Biochemist: The target is the Immunity protein 35 domain-containing protein from a Pseudonocardiaceae bacterium: MNLHVLDETLRRLGIPTTLVSLGSGVDSAWCVVPADSGSWEVYWLSQGTTYSHVVLDDEPTACYCLLGKLVYDQVLAGEFELPG

The starting nanobody, numbered sequentially along its chain, is: QVQLQESGGGLVQAGGSLRLSCAASGRTSFVLGFGWFRQAPGKEREFVAAIRRKSGSTKYVDSVKGRFTISRDNSKNTVYLEMNSLKPEDTAVYYCGAQVAFAGLLTDINLYTYWGQGTQVTVSS

Predicted complex (target, then binder):
């Protein structure tokens, strides 16, 4: 898992690209960005403040984290229905 | 790309009632929650009430509990604020907002990405 595969996966799931920013911080989006330490960060960004901010050891872990947040948001929105 | 349009504001006597509506259009399927905020002259916009789109879970500011009711009609993509026992201090422009990420609290104004233009509520004594 890397940023390229994550981007393709989100598009195949029909998740709007306006909800995410891969590689940089963008307002009103879930962001996954590399940090100076070689770690990776995942957060929602709004007006200079980060929300649900986590720091992760590497790119694959950060990509899985963001994917999980976005898929769960789609379940909460009713776009993905759970069987059963 | 969510558009919100408020309606139902107006002038009402203290003790009266109003029902505000907020119609959502555009990419509404990705909205996770709606909120009502209000701004009185010379004051900051403040939280009033919010509702989660799917669960219907609600939050209210203490000053309106028991008097205001937020509700949602999922089939119409519309959220309502029923305001009863109105007081002059409820006078404000009321704004509808939408959250598109589960990143924090329904009460946090900074987590609302889309906003309506507002509807004036004036409560005379």
């Amino acid at each position: 898992m890397n940023l390229h595969v994550l981007d393709e996966t989100l598009r195949r799931l029909g998740i709007p690209t306006t909800l995410v920013s891969l590689g940089s911080g963008v307002d009103s989006a879930w962001c996954v960005v590399p940090a100076d330490s070689g770690s990776w960060e995942v957060y929602w960004l709004s007006q200079g403040t980060t929300y649900s901010h986590v720091v992760l050891d590497d790119e694959p872990t950060a990509c899985y984290c963001l994917l999980g947040k976005l898929v769960y948001d789609q379940v909460l929105a009713g776009e993905f229905e759970l069987p059963g | 790309q969510v558009q919100l349009q408020e309606s139902g504001g107006g002038l009402v006597q203290a003790g009266g009632s109003l029902r505000l509506s907020c119609a959502a259009s555009g990419r509404t399927s990705f909205v996770l929650g709606f909120g009502w905020f209000r701004q009185a002259p010379g004051k900051e916009r403040e939280f009033v009430a919010a509702i989660r789109r799917k669960s219907g879970s609600t939050k209210y500011v203490d000053s309106v509990k028991g008097r205001f009711t937020i509700s949602r009609d999922n089939s119409k993509n519309t959220v309502y604020l029923e305001m009863n026992s109105l007081k002059p201090e409820d006078t404000a422009v009321y704004y509808c907002g939408a959250q598109v990420a589960f990143a924090g609290l329904l009460t946090d104004i900074n987590l609302y990405t889309y906003w309506g233009q507002g509807t004036q509520v004036t409560v005379s004594s």

Structural biologist: Every structure and outcome here is computed, and none rests on a measurement.

Biochemist: Round one mutates the binder's Lys54 to Glu and Thr113 to Asp. Is that variant worse at binding than the starting design?

Structural biologist: Yes, it's predicted to be far worse, with no reliable pose. Lys54, in CDR2, hydrogen-bonds to the target's Val75 backbone, probably as a donor, which glutamate can't be. Thr113, in CDR3, only grazes the target, but either mutation could be responsible.

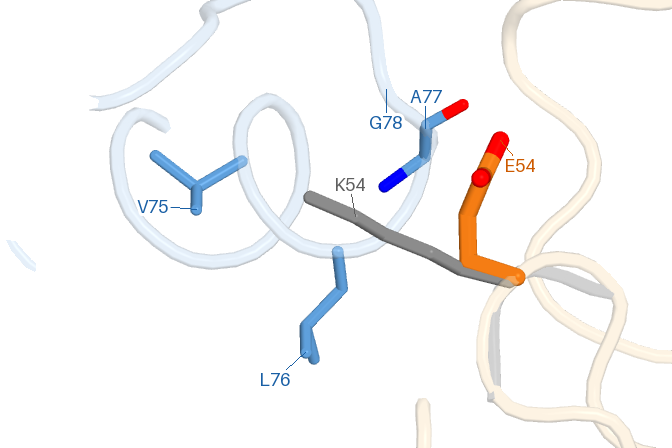
Lys54 to Glu, overlaid on the earlier pose near target Val75 and Leu76, with the old side chain gray, the new one orange and target residues blue. These views use one predicted model apiece and draw its polar contacts as dashes; the text counts only contacts that most of the models share.

Biochemist: Do Ser29 to Glu and Leu111 to Lys undermine what the running best does well?

Structural biologist: Yes, severely, and no convincing complex is predicted. Ser29, in CDR1, hydrogen-bonds to target Glu79, which another glutamate would likely repel. Leu111, in CDR3, lies against target Tyr51, where lysine may be too polar.

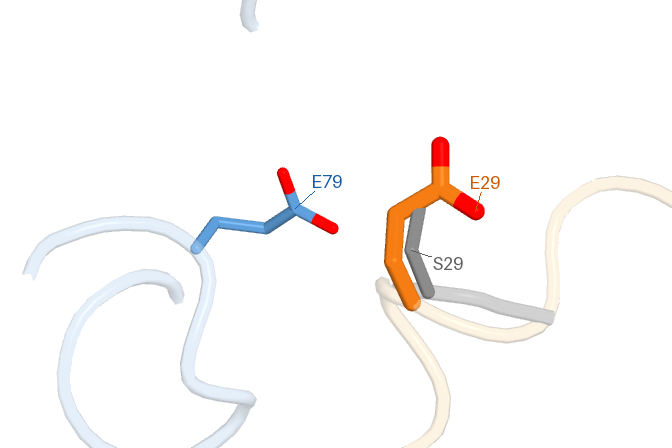
Ser29 to Glu, overlaid on the earlier pose beside target Glu79.

Biochemist: Sort Arg27 to Gly with Leu32 to Arg: stronger binder, weaker binder, or no change?

Structural biologist: Much weaker in the prediction, with no clear pose. In CDR1, Arg27 brushes target Pro16, while Leu32 nestles against target Asp73, Leu76 and Ala77. Arginine may fit that helical surface poorly despite the nearby acid, and glycine may loosen the loop.

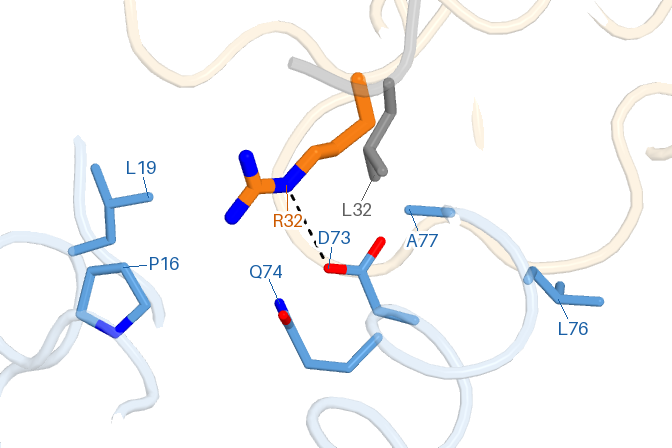
Leu32 to Arg, with target Asp73, Leu76 and Ala77.

Biochemist: With Phe30 to Arg and Lys54 to Val, is the nanobody going to bind worse?

Structural biologist: Yes, it's expected to bind far worse, and its placement is uncertain. Phe30, in CDR1, rests on target Pro16, Gln74 and Glu79. Losing that ring could hurt, as could losing Lys54's hydrogen bond, which valine's side chain can't make.

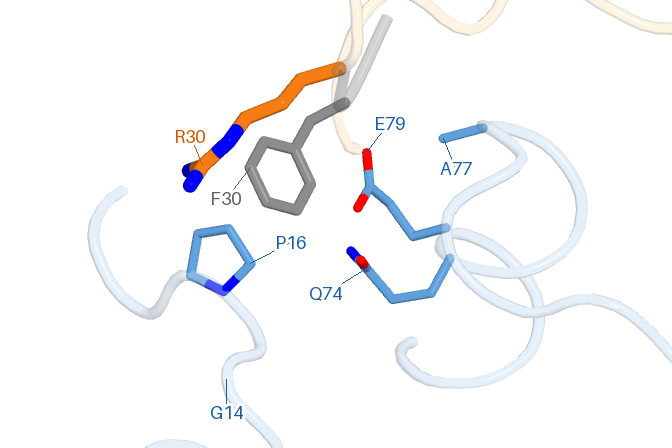
Phe30 to Arg, with target Pro16, Gln74 and Glu79.

Biochemist: Is binding better after Phe102 to Tyr and Asn110 to Gln, or not?

Structural biologist: Not better; it's predicted to be about the same, so the starting design stays. These CDR3 positions keep their backbone hydrogen bonds, 102 to target Asp73 and 110 to target Ser46. Tyrosine still meets target Leu76, though no longer Tyr72. Similar side chains on preserved backbone bonds may explain the tolerance.

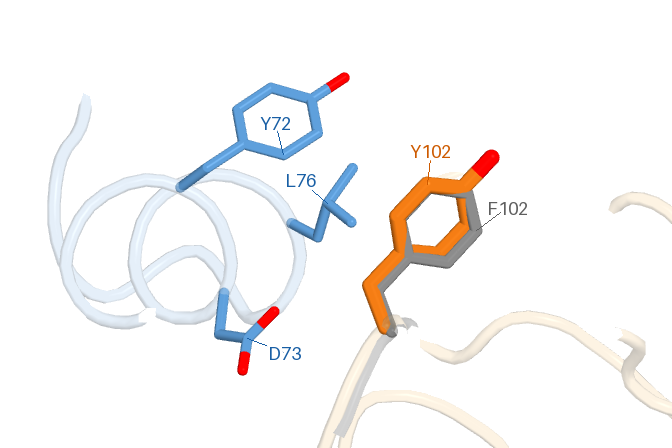
Phe102 to Tyr, with target Tyr72, Asp73 and Leu76.

Biochemist: Is the variant with Phe102 to Leu and Ala103 to Pro worse at binding than the running best?

Structural biologist: No, it's predicted to be better, and both mutations carry forward. The pose shifts, and the two positions roughly trade partners. Residue 102 leaves target Tyr72 and Leu76 for Trp30, Trp44 and Tyr51, keeping its backbone bond to Asp73. Residue 103 gives up those tryptophans and a backbone bond to target Ser52 to sit on Asp73, Leu76 and Ala77 of the target's helix. Leucine plausibly suits the aromatic cluster while proline stiffens the loop, though neither can be credited alone.

Elsewhere, the binder's Ser55 gains a backbone bond with target Ala77, and its Phe30 swaps target Gln74 for Ile15. Its Ser29 loses the bond to target Glu79, and its Leu32 leaves target Leu76.

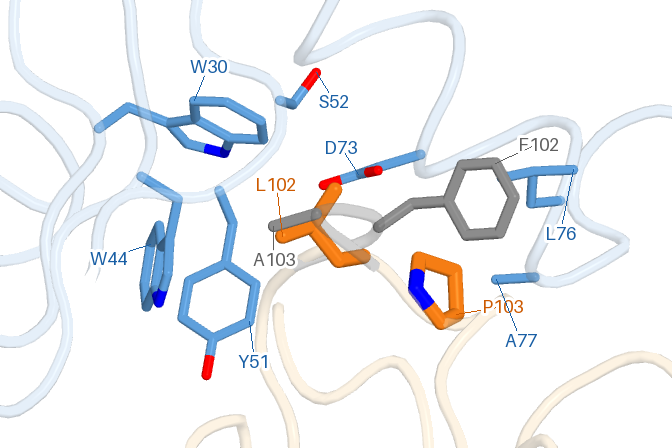
Phe102 to Leu and Ala103 to Pro, with target Trp30, Trp44, Tyr51, Asp73 and Leu76.

Biochemist: Do Ala101 to Leu and Pro103 to Gly undermine the new running best?

Structural biologist: Yes, predicted binding falls sharply, leaving no dependable pose. Ala101 sits against target Trp30 and Trp44, where leucine may not have room. Glycine also removes the proline ring that lies on the target's helix and restrains CDR3.

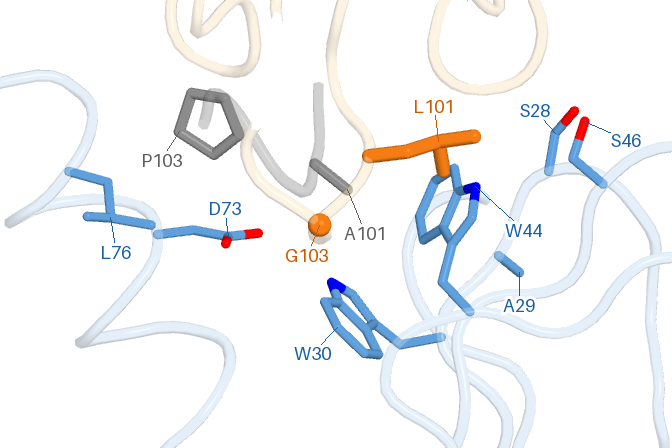
Ala101 to Leu and Pro103 to Gly, overlaid on the earlier pose near target Trp30, Trp44, Asp73 and Leu76.

Biochemist: Which bin takes Leu32 to Phe with Thr113 to Lys: stronger, weaker, or no change?

Structural biologist: Weaker, by a large computed margin, and the complex is uncertain. Leu32 touches target Asp73 and Ala77, and a rigid ring may crowd them. Thr113 only skims target Ser28 and Trp44, but a long, charged lysine there could also contribute.

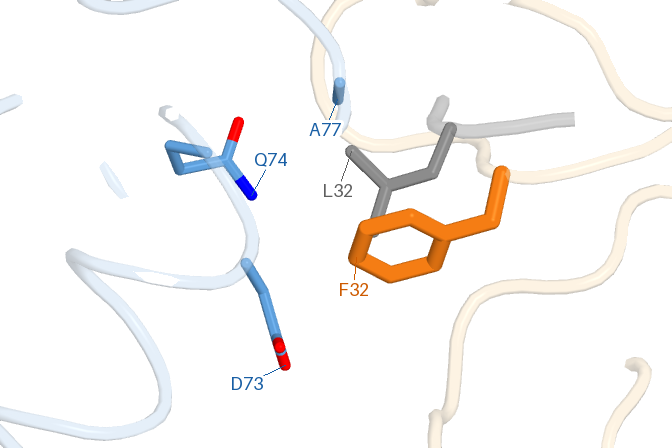
Leu32 to Phe, with target Asp73, Gln74 and Ala77.

Biochemist: Are Leu102 to Phe and Thr113 to Asn going to make it bind worse?

Structural biologist: Yes, far worse as modelled, with no settled pose. Phenylalanine is accommodated at 102 in the starting design, but beside Ala103 and facing other partners. With Pro103 present, it may not fit leucine's place among target Trp30, Trp44 and Tyr51. The mutation at 113 clouds that reading.

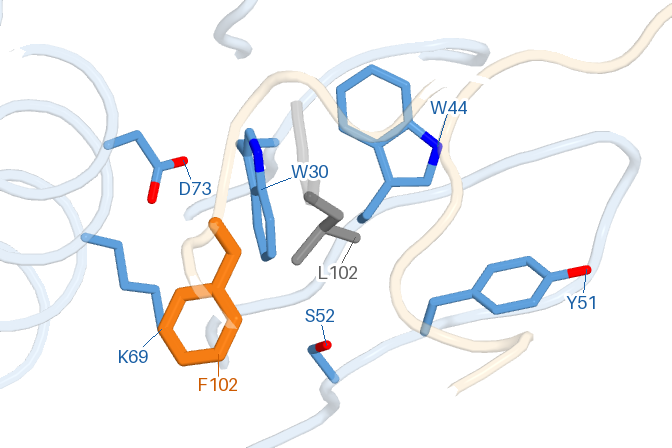
Leu102 to Phe, with target Trp30, Trp44 and Tyr51.

Biochemist: Is binding better after Arg52 to Leu and Gly104 to Ala, or not?

Structural biologist: Better, yes, in the prediction, and this becomes the running best. Arg52, in CDR2, hydrogen-bonds to the target's Leu76 backbone, whereas leucine merely grazes Leu76 and Ala77. Binder residue 104 brushes that same Leu76 before and after. The contacts don't explain the gain, though alanine might steady CDR3.

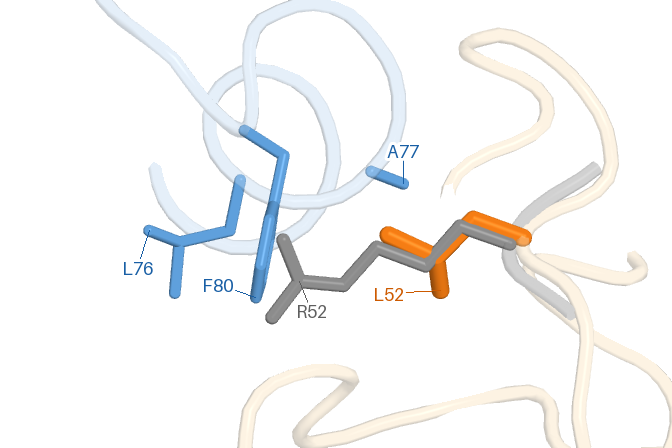
Arg52 to Leu, with target Leu76, Ala77 and Phe80.

Biochemist: Is the variant with Leu102 to Ile and Leu111 to Phe a worse binder than the running best?

Structural biologist: Yes, it's predicted to be much worse and can't be placed reliably. Both leucines lean on target Tyr51, and Leu102 also meets the target's Trp30 and Trp44. The replacements remain hydrophobic, so shape probably matters: isoleucine branches nearer the backbone, and phenylalanine is bulkier.

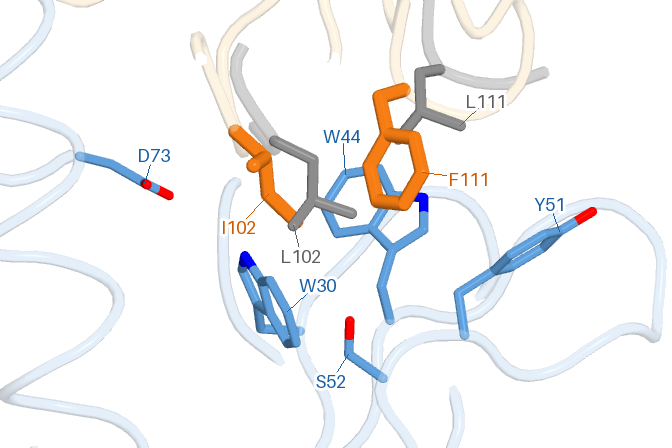
Leu102 to Ile and Leu111 to Phe, with target Trp30, Trp44 and Tyr51.

Biochemist: Do Phe30 to Leu and Ser57 to Tyr undermine the running best?

Structural biologist: Yes, predicted binding is worse. Phe30 covers target Gly14, Ile15 and Pro16, while leucine reaches only Pro16. The binder's Arg27 also loses target Pro16, and its Pro103 loses target Ala77. Position 57, in CDR2, makes no lasting contact either way, so thinner packing is a plausible cause.

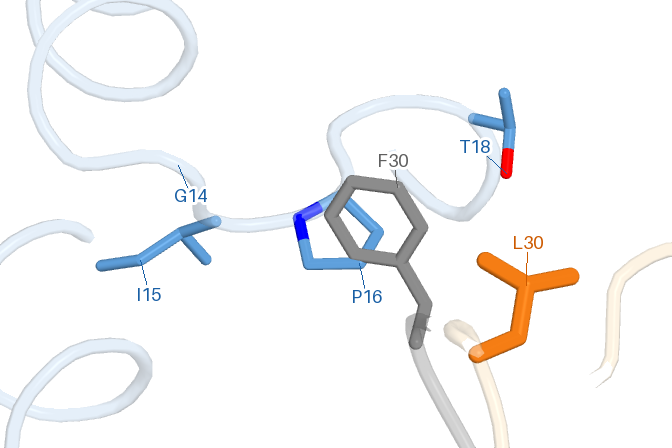
Phe30 to Leu, with target Gly14, Ile15 and Pro16.

Biochemist: Sort Ser55 to Ala with Leu106 to Ile: stronger, weaker, or no change?

Structural biologist: A stronger predicted binder, and both mutations are kept. Residue 55 retains its backbone-to-backbone hydrogen bond with target Ala77, which needs no serine hydroxyl. Residue 106, in CDR3, has no persistent target contact in either form. The contacts leave this improvement unexplained.

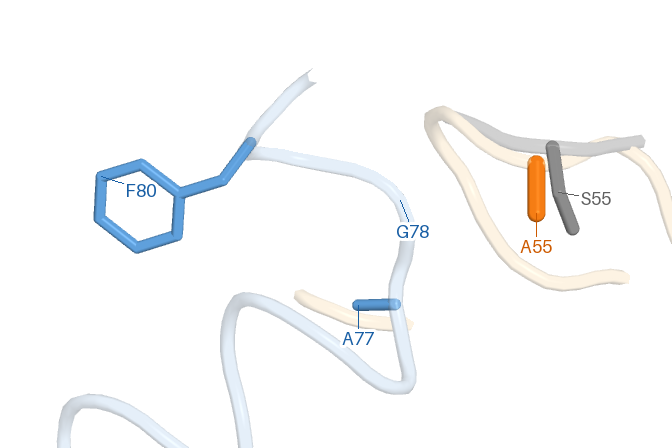
Ser55 to Ala, with target Ala77, Gly78 and Phe80.

Biochemist: With Asn110 to Phe and Tyr114 to Pro, is it going to bind worse?

Structural biologist: Yes, far worse by the prediction. Phe110 keeps the backbone bond to target Ser46 and lies against Gln47 and Tyr51, but forfeits the hydrogen bond asparagine now makes to that tyrosine. Proline loses Tyr114's faint contact with target Thr18 and may distort CDR3. The binder's Arg53 also loses its salt bridge to target Glu79.

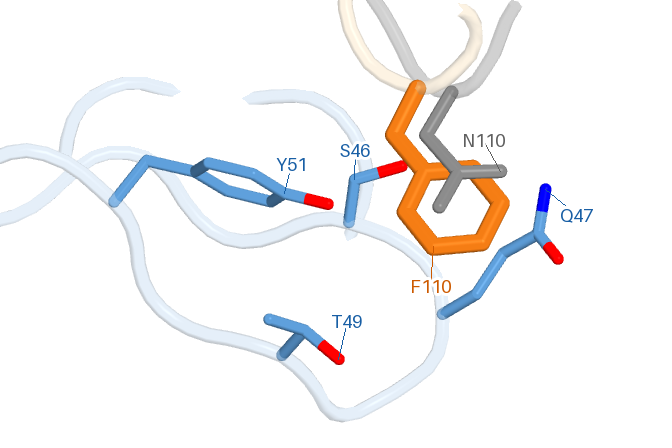
Asn110 to Phe, with target Ser46, Gln47 and Tyr51.

Biochemist: Is binding better after Val100 to Tyr and Asp108 to Ile, or not?

Structural biologist: It's not. It's computed to be far worse, without a trustworthy pose. In CDR3, Val100 tucks against target Leu19 and Trp44, where tyrosine may be too large. Asp108 hardly reaches target Tyr51, though removing its charge could affect the loop.

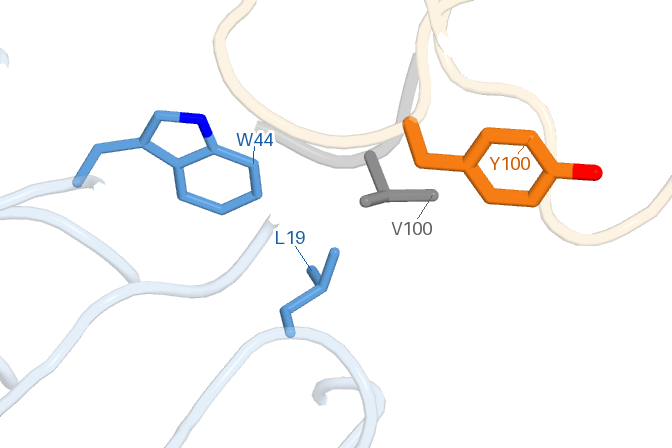
Val100 to Tyr, with target Leu19 and Trp44.

Biochemist: This round has Leu52 to Pro and Asn110 to Thr. Is that worse than the running best?

Structural biologist: Yes, predicted binding is much worse. Threonine preserves the hydrogen bonds to target Ser46 and Tyr51. Proline, however, loses Leu52's light touch on target Leu76 and Ala77, and the binder's Ala55 loses its backbone bond with Ala77. That suggests proline reshapes CDR2, although it doesn't clear threonine.

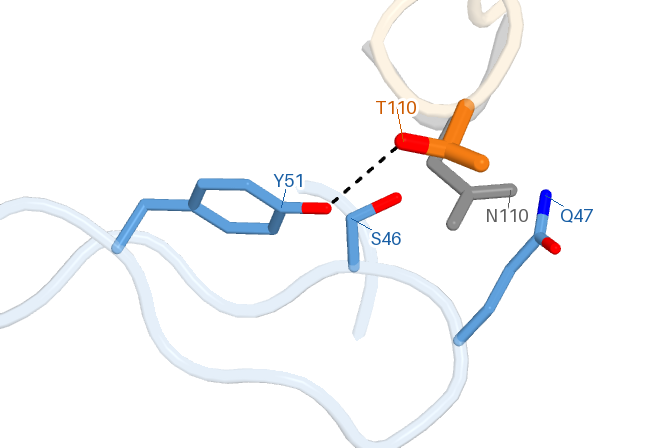
Asn110 to Thr, with target Ser46, Gln47 and Tyr51.

Biochemist: Do Val100 to Gly and Asp108 to Glu undermine what the running best does well?

Structural biologist: Yes, heavily, with no credible complex predicted. Glycine has no side chain to offer target Leu19 and Trp44. Taken with the tyrosine variant, this suggests position 100 needs a modest hydrophobic group, but both rounds also replace the binder's Asp108, which may matter more than its slight contact implies.

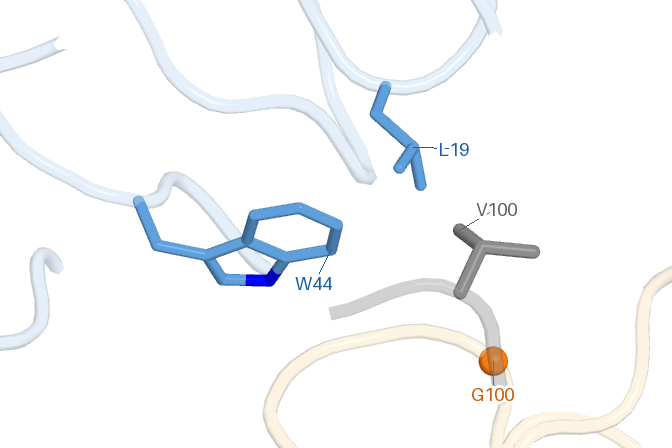
Val100 to Gly, with target Leu19 and Trp44.

Biochemist: Where do Pro103 to Ile and Leu105 to Met go: stronger, weaker, or no change?

Structural biologist: Far weaker, as modelled. Isoleucine still touches target Leu76, and makes a backbone hydrogen bond to Asp73 in place of proline's packing. Methionine engages target Tyr51 more fully than Leu105 does, while the binder's Arg27 loses target Pro16. These contacts hardly account for such a drop; losing proline's rigidity might.

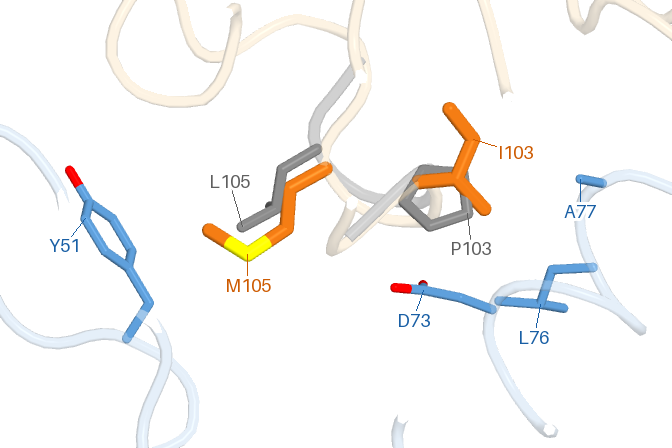
Pro103 to Ile and Leu105 to Met, with target Tyr51, Asp73 and Leu76.

Biochemist: Is the variant with Leu105 to Tyr and Thr113 to Trp going to bind worse?

Structural biologist: Yes, it's expected to bind far worse. Tyrosine loses Leu105's glancing contact with target Tyr51. Tryptophan settles on target Ser28, where threonine only skims Ser28 and Trp44. Bulky rings may disturb CDR3, but the contacts give no clear reason.

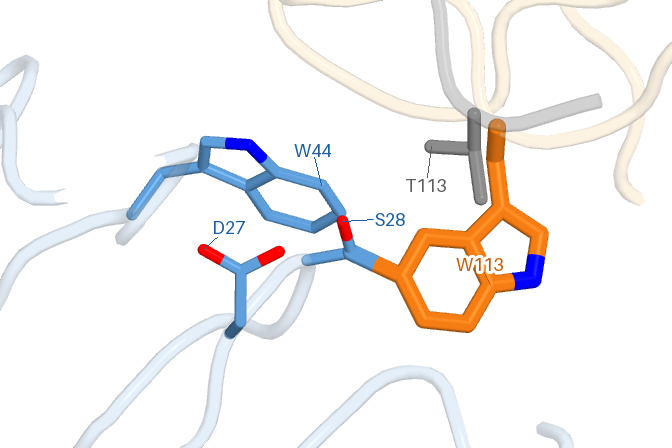
Thr113 to Trp, with target Asp27, Ser28 and Trp44.

Biochemist: Which design is best overall?

Structural biologist: The one combining Arg52 to Leu, Ser55 to Ala, Phe102 to Leu, Ala103 to Pro, Gly104 to Ala and Leu106 to Ile. It's predicted to bind far better than the start, with a confidently modelled interface.

Its sequence is: QVQLQESGGGLVQAGGSLRLSCAASGRTSFVLGFGWFRQAPGKEREFVAAILRKAGSTKYVDSVKGRFTISRDNSKNTVYLEMNSLKPEDTAVYYCGAQVALPALITDINLYTYWGQGTQVTVSS

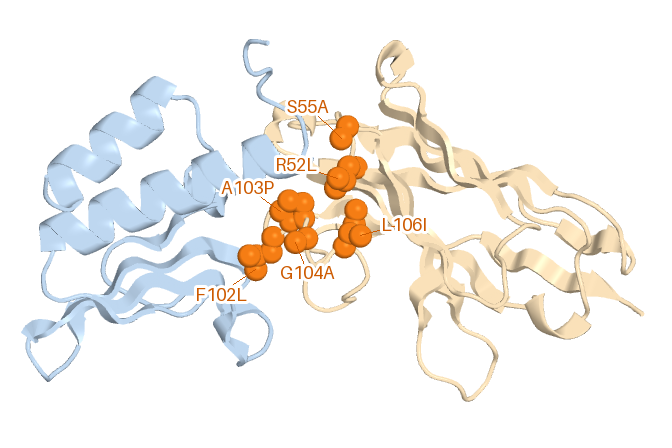
The whole final complex, with the target pale blue, the binder pale orange and side chains that differ from the start as orange spheres.

Biochemist: So what does this target want from a binder?

Structural biologist: The predictions favor a closely fitted, hydrophobic CDR3. That means medium-sized Val100 on target Leu19 and Trp44, small Ala101 on target Trp30 and Trp44, Leu102 among those tryptophans and target Tyr51, and rigid Pro103 on target Asp73 and Leu76. The binder's Leu111 packs against that tyrosine and its polar Asn110 hydrogen-bonds to it, while the backbones of 102 and 110 bond to target Asp73 and Ser46.

Around that core, they favor aromatic Phe30 alongside Arg27 on target Pro16, and aliphatic Leu32 on the target's helix. CDR2 supplies positive Arg53 for target Glu79, Lys54 against target Gly78 and Glu79, and Ala55's backbone for target Ala77.

Since the mutations come in pairs, individual blame is an inference. Still, the predictions argue against new charges at binder positions 29, 30, 32 and 111, replacing Lys54 or Thr113, proline at 52 or 114, and altering the size, branching or rigidity of residues 100 to 103 once Leu102 and Pro103 are in place.